# Reading a minibinder interface on a Rieske protein

The target is a Rieske (2Fe-2S) protein from Alphaproteobacteria, possibly a single domain of it. Such proteins typically transfer electrons through an iron-sulfur cluster.

Target sequence: MARHVVAAVGEIPPGGRKLVTIRGREIGVFNLDGEFYALVNRCPHQGAALCTGVVVSRLEASLPGEYRLSQPGTMLRCPWHCWEFDIRTGQSWCDPNDIKARTYAVTVEPGEALAKGPFAAETVGVAVEHDYVVLTL

The binding site combines strands, carrying target V54, L59, Y67 and R77, with loops, carrying target W80, H81 and W93. A helical minibinder of 76 residues meets it mainly through helices 3 and 4.

Starting binder: MSAEEKFKELLKEIKEEGMDKKHIDRLINFIKKNPELGEEHMEQAKELDEEDGIHSDLQMAKRLQNLLLIQYGLMQ

The predicted pose of the binder on its target:
């Protein structure tokens, strides 16, 4: 596994995302209220570009006809078949045991630590005074 | 086959093929002819999407599909 600097923390504002391609894999990196998560940009259902989907709240259904939203901004709606996945875990609320979107480990690291190495080839231009989002895959 | 059974088959088809304009039209027309099967869910889908700040007819149809899949036991 290698570490890849994908963004300065401020580059991805809260509620924002950045799509990156690393070794031919398209990955969406999401900022959820200062915490960062990464999902593969491929819906496990039929391969849609999952990370181009709309961010929504979690749909709660205690009884038929009793719907509400919770956990604002934590779900990603697939653009093709409307399956919704938790950005933090990759689990679908529709079928959480059978279908899961692939996730990747994300850390936030000070630029000073990255400037010292070891690091992936994309650490050129790291400023020691900033924090960076680091994707491990 | 009852209207409800036909509606469930339509929902299964949309779930597998994806939501597009053809399926939106079929779904809405079915509900217009059979309001008891989904008219209340159309109102709920609009209200939930407004809460999420979503104002797209396509996204509302996706929300509506998800509510109906829950209602008719087609989602776990």
């Amino acid at each position: 596994m290698a570490r890849h600097v994908v963004a300065a923390v401020g580059e991805i504002p809260p509620g924002g995302r950045k799509l990156v391609t690393i070794r031919g894999r398209e990955i969406g990196v999401f900022n959820l209220d200062g915490e960062f998560y990464a999902l593969v940009n491929r819906c496990p259902h039929q391969g849609a570009a999952l990370c181009t989907g709309v961010v929504v709240s979690r749909l709660e259904a205690s009884l038929p006809g009793e719907y509400r939203l919770s956990q604002p901004g934590t779900m990603l709606r697939c653009p093709w078949h409307c399956w919704e996945f938790d950005i933090r875990t990759g689990q679908s609320w529709c079928d959480p045991n059978d279908i899961k979107a692939r996730t990747y480990a994300v850390t936030v690291e000070p630029g000073e630590a990255l400037a010292k190495g070891p690091f992936a080839a994309e650490t050129v231009g790291v400023a020691v005074e900033h924090d960076y989002v680091v994707l491990t895959l | 086959m009852s209207a409800e059974e036909k509606f469930k088959e339509l929902l299964k088809e949309i779930k597998e093929e994806g939501m597009d304009k053809k399926h939106i039209d079929r779904l809405i027309n079915f509900i217009k002819k059979n309001p008891e099967l989904g008219e209340e869910h159309m109102e709920q889908a609009k209200e939930l999407d407004e809460e999420d700040g979503i104002h797209s007819d396509l996204q509302m149809a996706k929300r509506l599909q998800n509510l109906l899949l829950i209602q008719y036991g087609l989602m776990q």

Every structure and outcome here is computed, and none has been measured. Each variant is compared with the template, the best design up to that point. Edits always refer to the binder.

## 1. Q59D and M75Y

What happens with an acid in helix 4 and an aromatic ring in the tail? The pair is predicted to be harmless but no better, so the template stays.

Binder Q59 lies against target V54 and hydrogen-bonds to R77; aspartate gives up V54 and forms a salt bridge with R77. Binder M75 touches target W93 and C94, while tyrosine keeps only C94. Gains and losses may cancel.

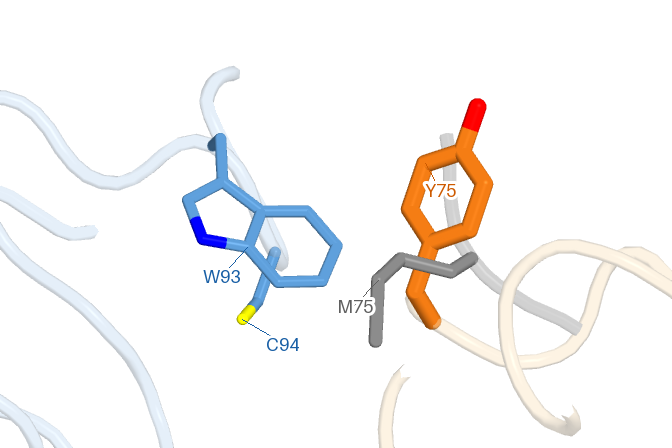
M75Y beside target W93 and C94, with the old side chain gray, the new one orange and target residues blue. The close-ups each come from a single predicted structure, whose polar contacts are dashed; the text follows the consensus of the predictions, so the two can differ.

## 2. N66E and L67M

How do two neighboring edits in helix 4 fare? They are predicted to improve binding, and both enter the template.

Binder N66 hydrogen-bonds to target E84 and the C82 backbone. Glutamate trades these bonds for a salt bridge with target R77, still touching W93 but placing its charge near E84. Binder M67 keeps leucine's contacts with target Y67 and loses L59. Meanwhile, binder M19 switches its backbone hydrogen bond from target W80 to H81. The salt bridge is a plausible benefit, but neither edit can be credited alone.

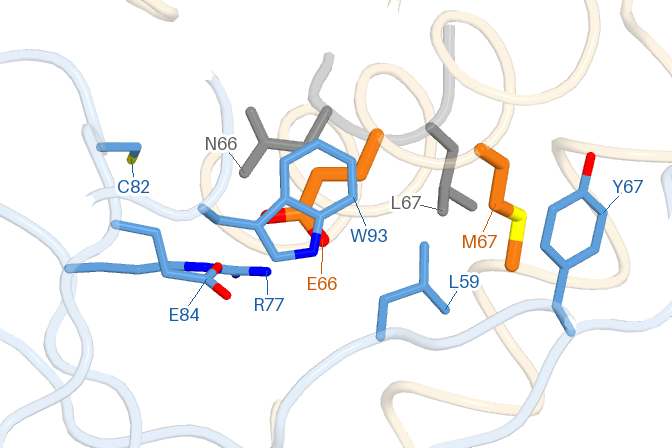
N66E and L67M among target L59, Y67, R77, C82, E84 and W93.

## 3. G18D

Is there room for aspartate in the loop after helix 1? G18D is expected to reduce affinity and is dropped.

Glycine only grazes target H45, H81 and W83. Aspartate rests against H45 and hydrogen-bonds to target Q46, but the backbone bond between binder M19 and target H81 disappears. Glycine's flexibility may help the loop make that bond.

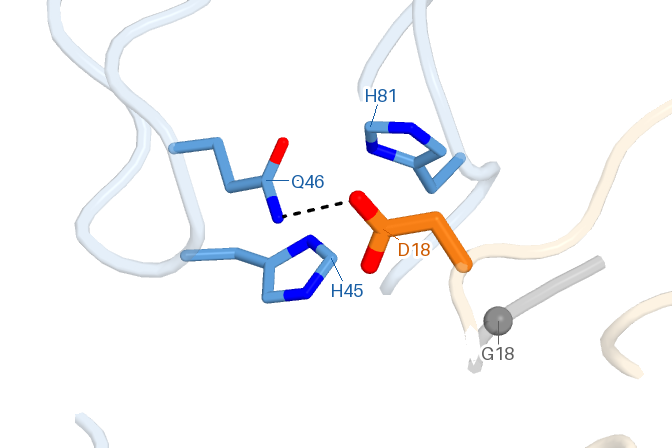
G18D near target H45, Q46 and H81, with the old binder laid onto the new pose.

## 4. K8L and K62M

What if two lysines become hydrophobic? The calculation strongly disfavors the pair, leaving the template unchanged.

Position 8, in helix 1, has no lasting target contact with either residue. In helix 4, methionine lies against target R77 and C82 as lysine does, but cannot donate lysine's hydrogen bond to the C82 backbone. That loss is a likely cause, though this variant cannot separate the edits.

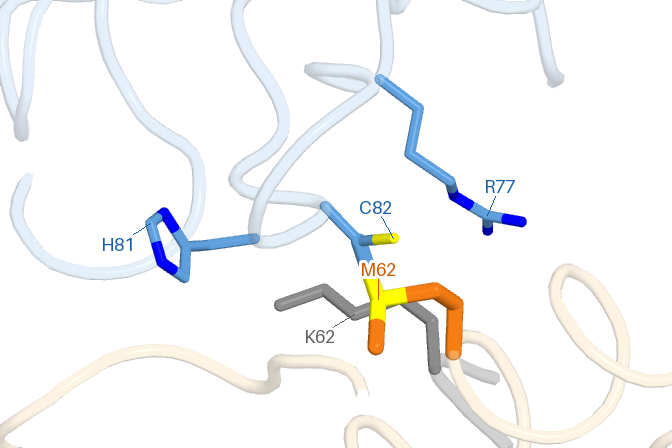
K62M beside target R77, H81 and C82.

## 5. E66Y

Would a ring suit position 66 in helix 4? E66Y is predicted to impair binding severely and is discarded.

Tyrosine settles against target E84, W93 and C94, but glutamate's salt bridge with R77 is gone. Extra packing apparently cannot replace that charge pair.

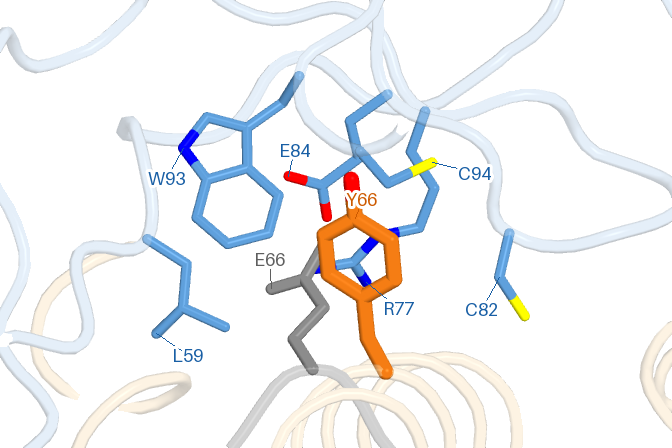
E66Y among target L59, R77, C82, E84, W93 and C94.

## 6. R63I

What does isoleucine do in place of helix 4's arginine? Predicted binding is about unchanged, and the template keeps R63.

Arginine hydrogen-bonds to the target S57 backbone and touches L59 and L69, but sits near the similarly charged R77. Isoleucine retains only target L69, and binder D52 also loses its hydrogen bonds to target S57. Relief from repulsion may offset the lost bonds.

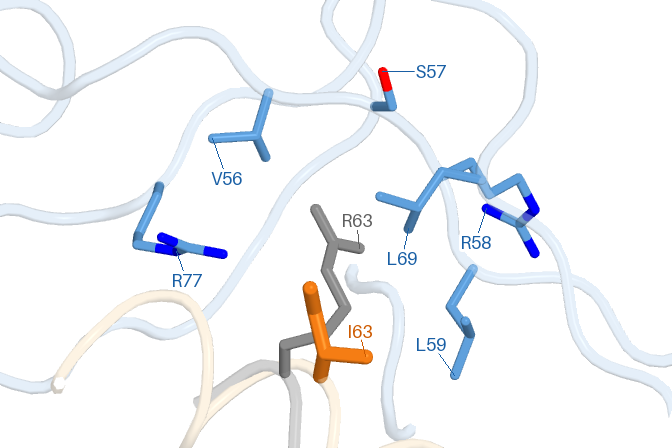
R63I near target S57, L59, L69 and R77.

## 7. G18A and D20P

How does the loop after helix 1 respond to alanine and proline? Together they are predicted to diminish binding sharply, so neither is kept.

Alanine presses on target H81, which glycine only brushes, while proline gives up most of aspartate's contact with that histidine. As with G18D, binder M19 loses its backbone bond to target H81. Both edits restrict backbone motion, and either could be responsible.

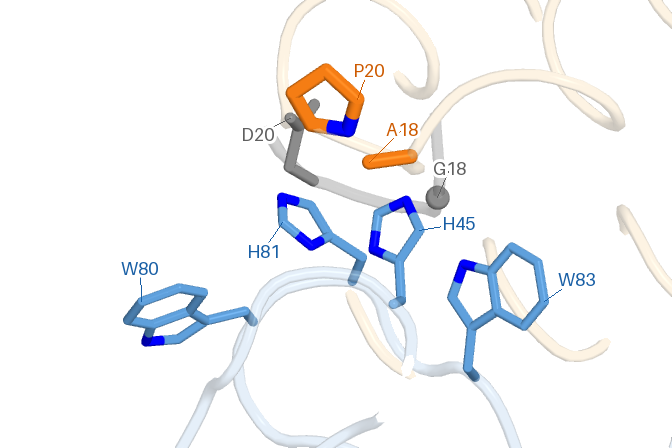
G18A and D20P beside target H45, W80, H81 and W83.

## 8. I70V

Does one methyl group in helix 4 matter? I70V is predicted to be harmful, and isoleucine stays.

Isoleucine reaches target A61, Y67 and W93, whereas valine reaches only Y67. The shorter side chain probably fills this hydrophobic patch less well.

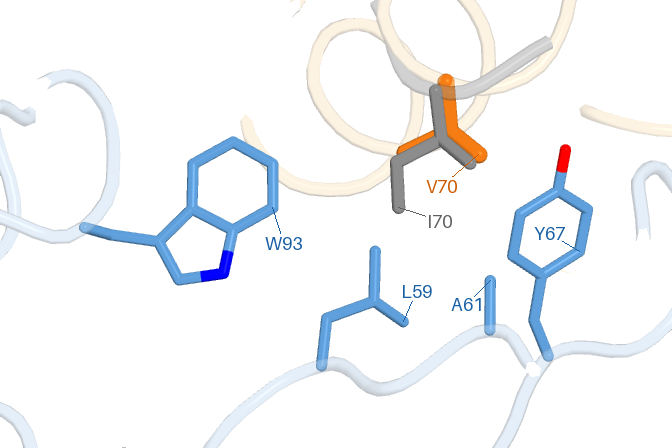
I70V facing target L59, A61, Y67 and W93.

## 9. E66S

What about a small polar residue at position 66? E66S is expected to reduce affinity and is set aside.

Serine barely reaches target L59, C82 and W93, and cannot make glutamate's salt bridge with R77. Since both a larger and a smaller neutral residue fall short, the negative charge probably matters.

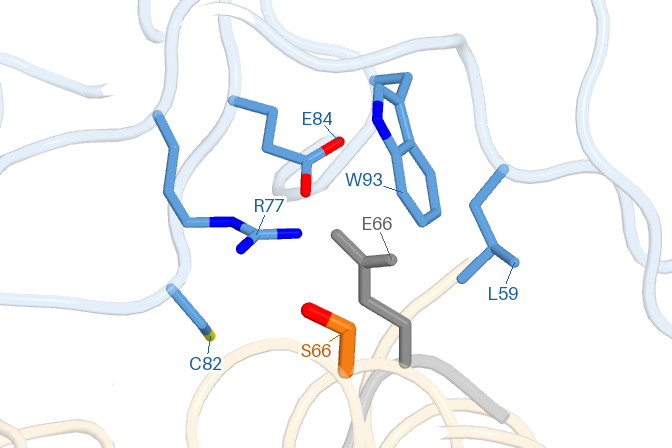
E66S among target L59, R77, C82, E84 and W93.

## 10. E40R

What follows from reversing a charge in helix 3? E40R is predicted to boost binding greatly and joins the template.

Glutamate has no stable target contact, and arginine merely skims target G65, so local contacts explain little. Elsewhere, binder K62 gains a salt bridge with target D95, binder K15 meets D95 too, and binder E66 touches target C94. Binder I70 loses target A61 and W93. The benefit may be indirect, through a small adjustment that engages the D95 loop.

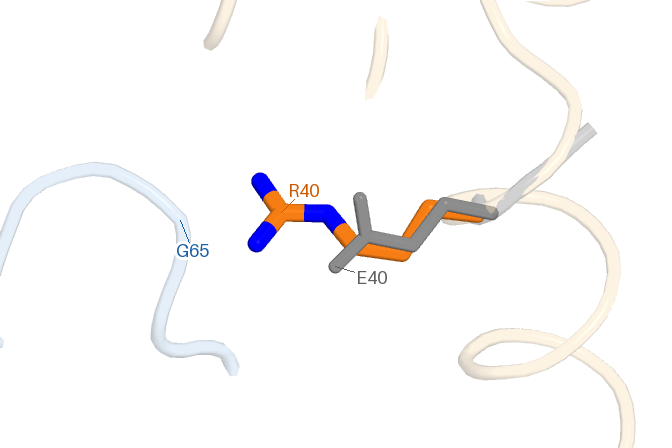
E40R near target G65.

## 11. K62M

How does methionine at position 62 fare by itself? It is predicted to impair binding greatly and is not retained.

Packing against target R77 and C82 survives, but lysine's hydrogen bond to the C82 backbone and its salt bridge with D95 both vanish. This isolated edit suggests that the charged tip supplies something a similar shape cannot.

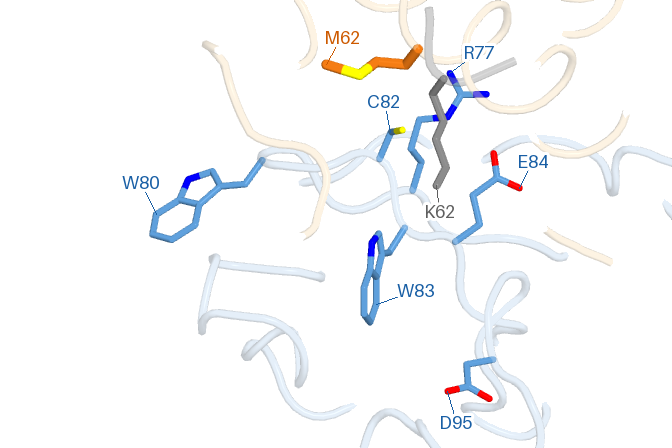
K62M among target R77, W80, C82, W83, E84 and D95.

## 12. E4K and K62M

And if K62M comes with a new lysine in helix 1? This variant is strongly disfavored by the calculation, and the template stands.

Neither residue at position 4 holds a target contact. Binder M62 now lies against target R77, W80 and H81, again without lysine's bonds to C82 and D95. A distant positive charge does not appear to compensate.

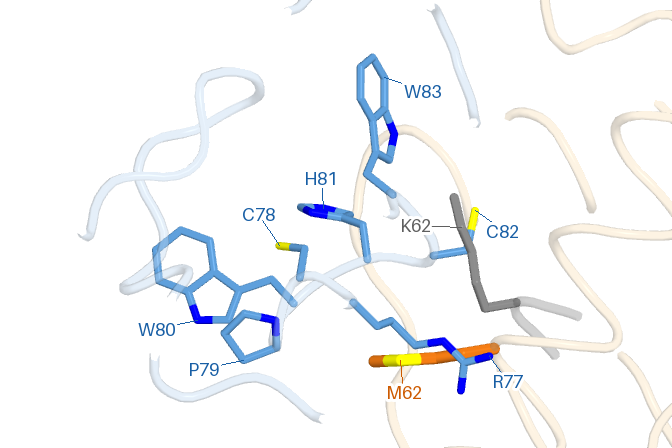
K62M near target R77, W80, H81 and C82.

## 13. I70E

How does an acid behave at position 70? I70E is expected to reduce affinity drastically and is dropped.

In this template, isoleucine sits against target L59 and Y67. Glutamate touches A61 instead, the binder shifts its pose, and binder K15 and K62 lose target D95. A charge probably suits this nonpolar patch poorly.

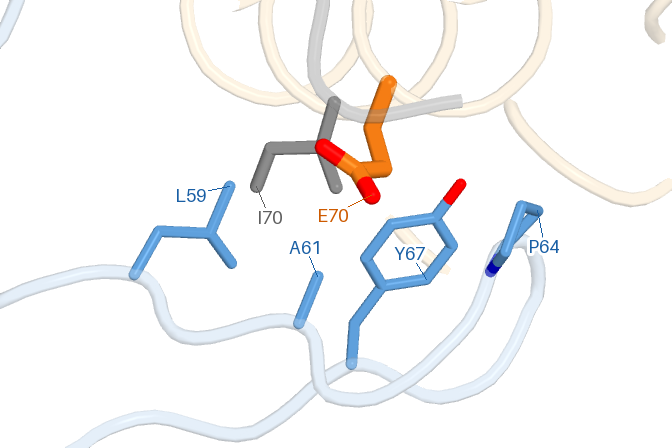
I70E near target L59, A61, P64 and Y67.

## 14. K8L and L11I

What comes of two hydrophobic replacements in helix 1? They are predicted to be very harmful, so the template is unchanged.

Neither position steadily touches the target before or after, yet binder K15 and K62 lose target D95. Altered packing within the binder is possible, but the contacts identify neither the cause nor the edit responsible.

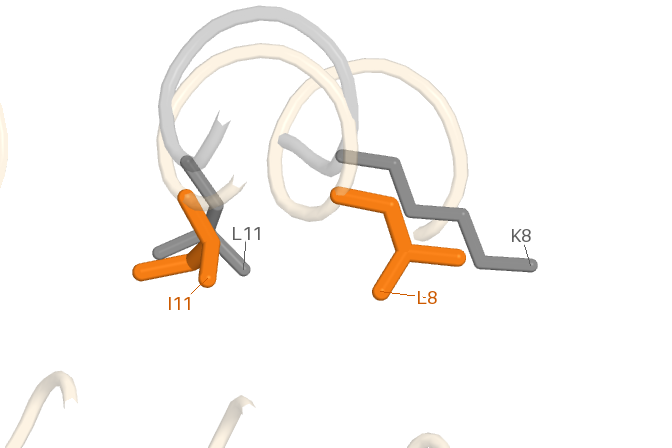
K8L and L11I, with no target residue close enough to be drawn.

## 15. D57E

Does lengthening an acid at the start of helix 4 make a difference? D57E is predicted to diminish binding sharply, and aspartate stays.

Neither acid has a persistent target contact. Binder K15 and K62 again lose target D95, and binder Q59 loses target V54. Aspartate often stabilizes the beginning of a helix, though that explanation is a guess here.

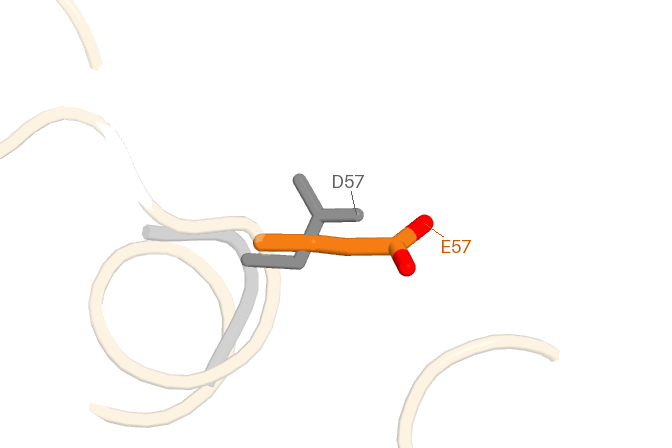
D57E, with no target residue close enough to be drawn.

## 16. K15R

Can arginine stand in for lysine in helix 1? The calculation strongly disfavors K15R, and it is not adopted.

Lysine rests against target D95, while arginine only brushes W83 and C94. Binder K62 also loses its salt bridge with D95. The charge is unchanged, so the broader arginine tip may simply fit less well.

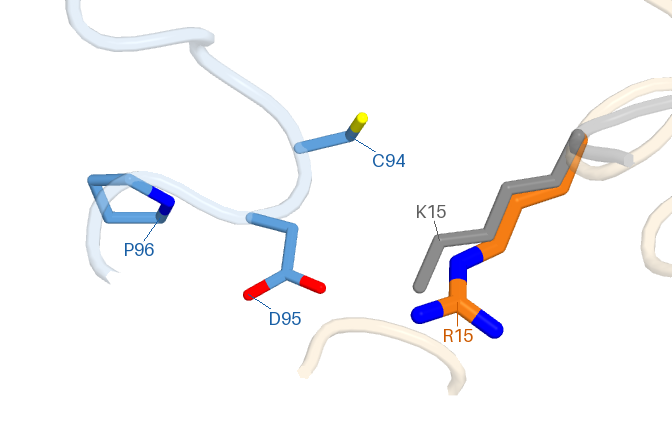
K15R beside target C94, D95 and P96.

## What this target wants from a binder

The best design is variant 10, carrying E40R, N66E and L67M. Its modelled interface is confident, and it is predicted to bind far better than the start.

Final binder: MSAEEKFKELLKEIKEEGMDKKHIDRLINFIKKNPELGERHMEQAKELDEEDGIHSDLQMAKRLQEMLLIQYGLMQ

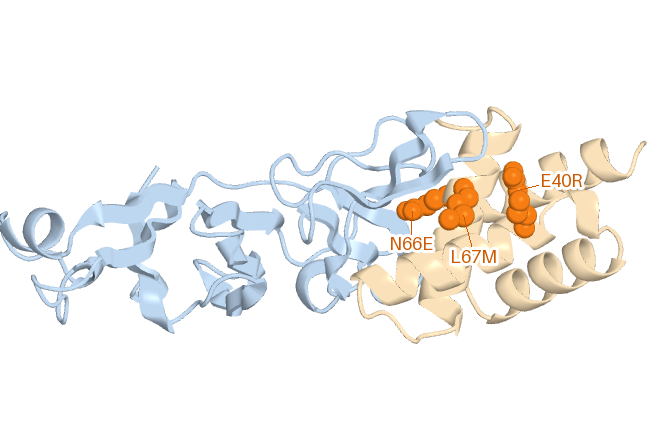
The whole final complex, target pale blue and binder pale orange, with side chains that differ from the start as orange spheres.

The predictions favor complementary charges on helix 4: glutamate at binder position 66 for target R77, and lysine at 62 for target D95 and the C82 backbone. They also favor lysine at 15, beside target D95, and arginine at 40, whose role seems indirect.

Binder I70 should remain a sizable hydrophobic side chain against target L59 and Y67. Binder L48 and M67 also cover target Y67, and binder D52 hydrogen-bonds to target S57, though none of these three was varied alone. Glycine is preferred at binder position 18, perhaps to preserve the loop's backbone bond to target H81.

Binder positions 59, 63 and 75 tolerate the edits tried. The predictions argue against neutralizing 62 or 66, shrinking or charging 70, stiffening the loop after helix 1, or assuming that conservative edits away from the target, such as D57E, cost nothing.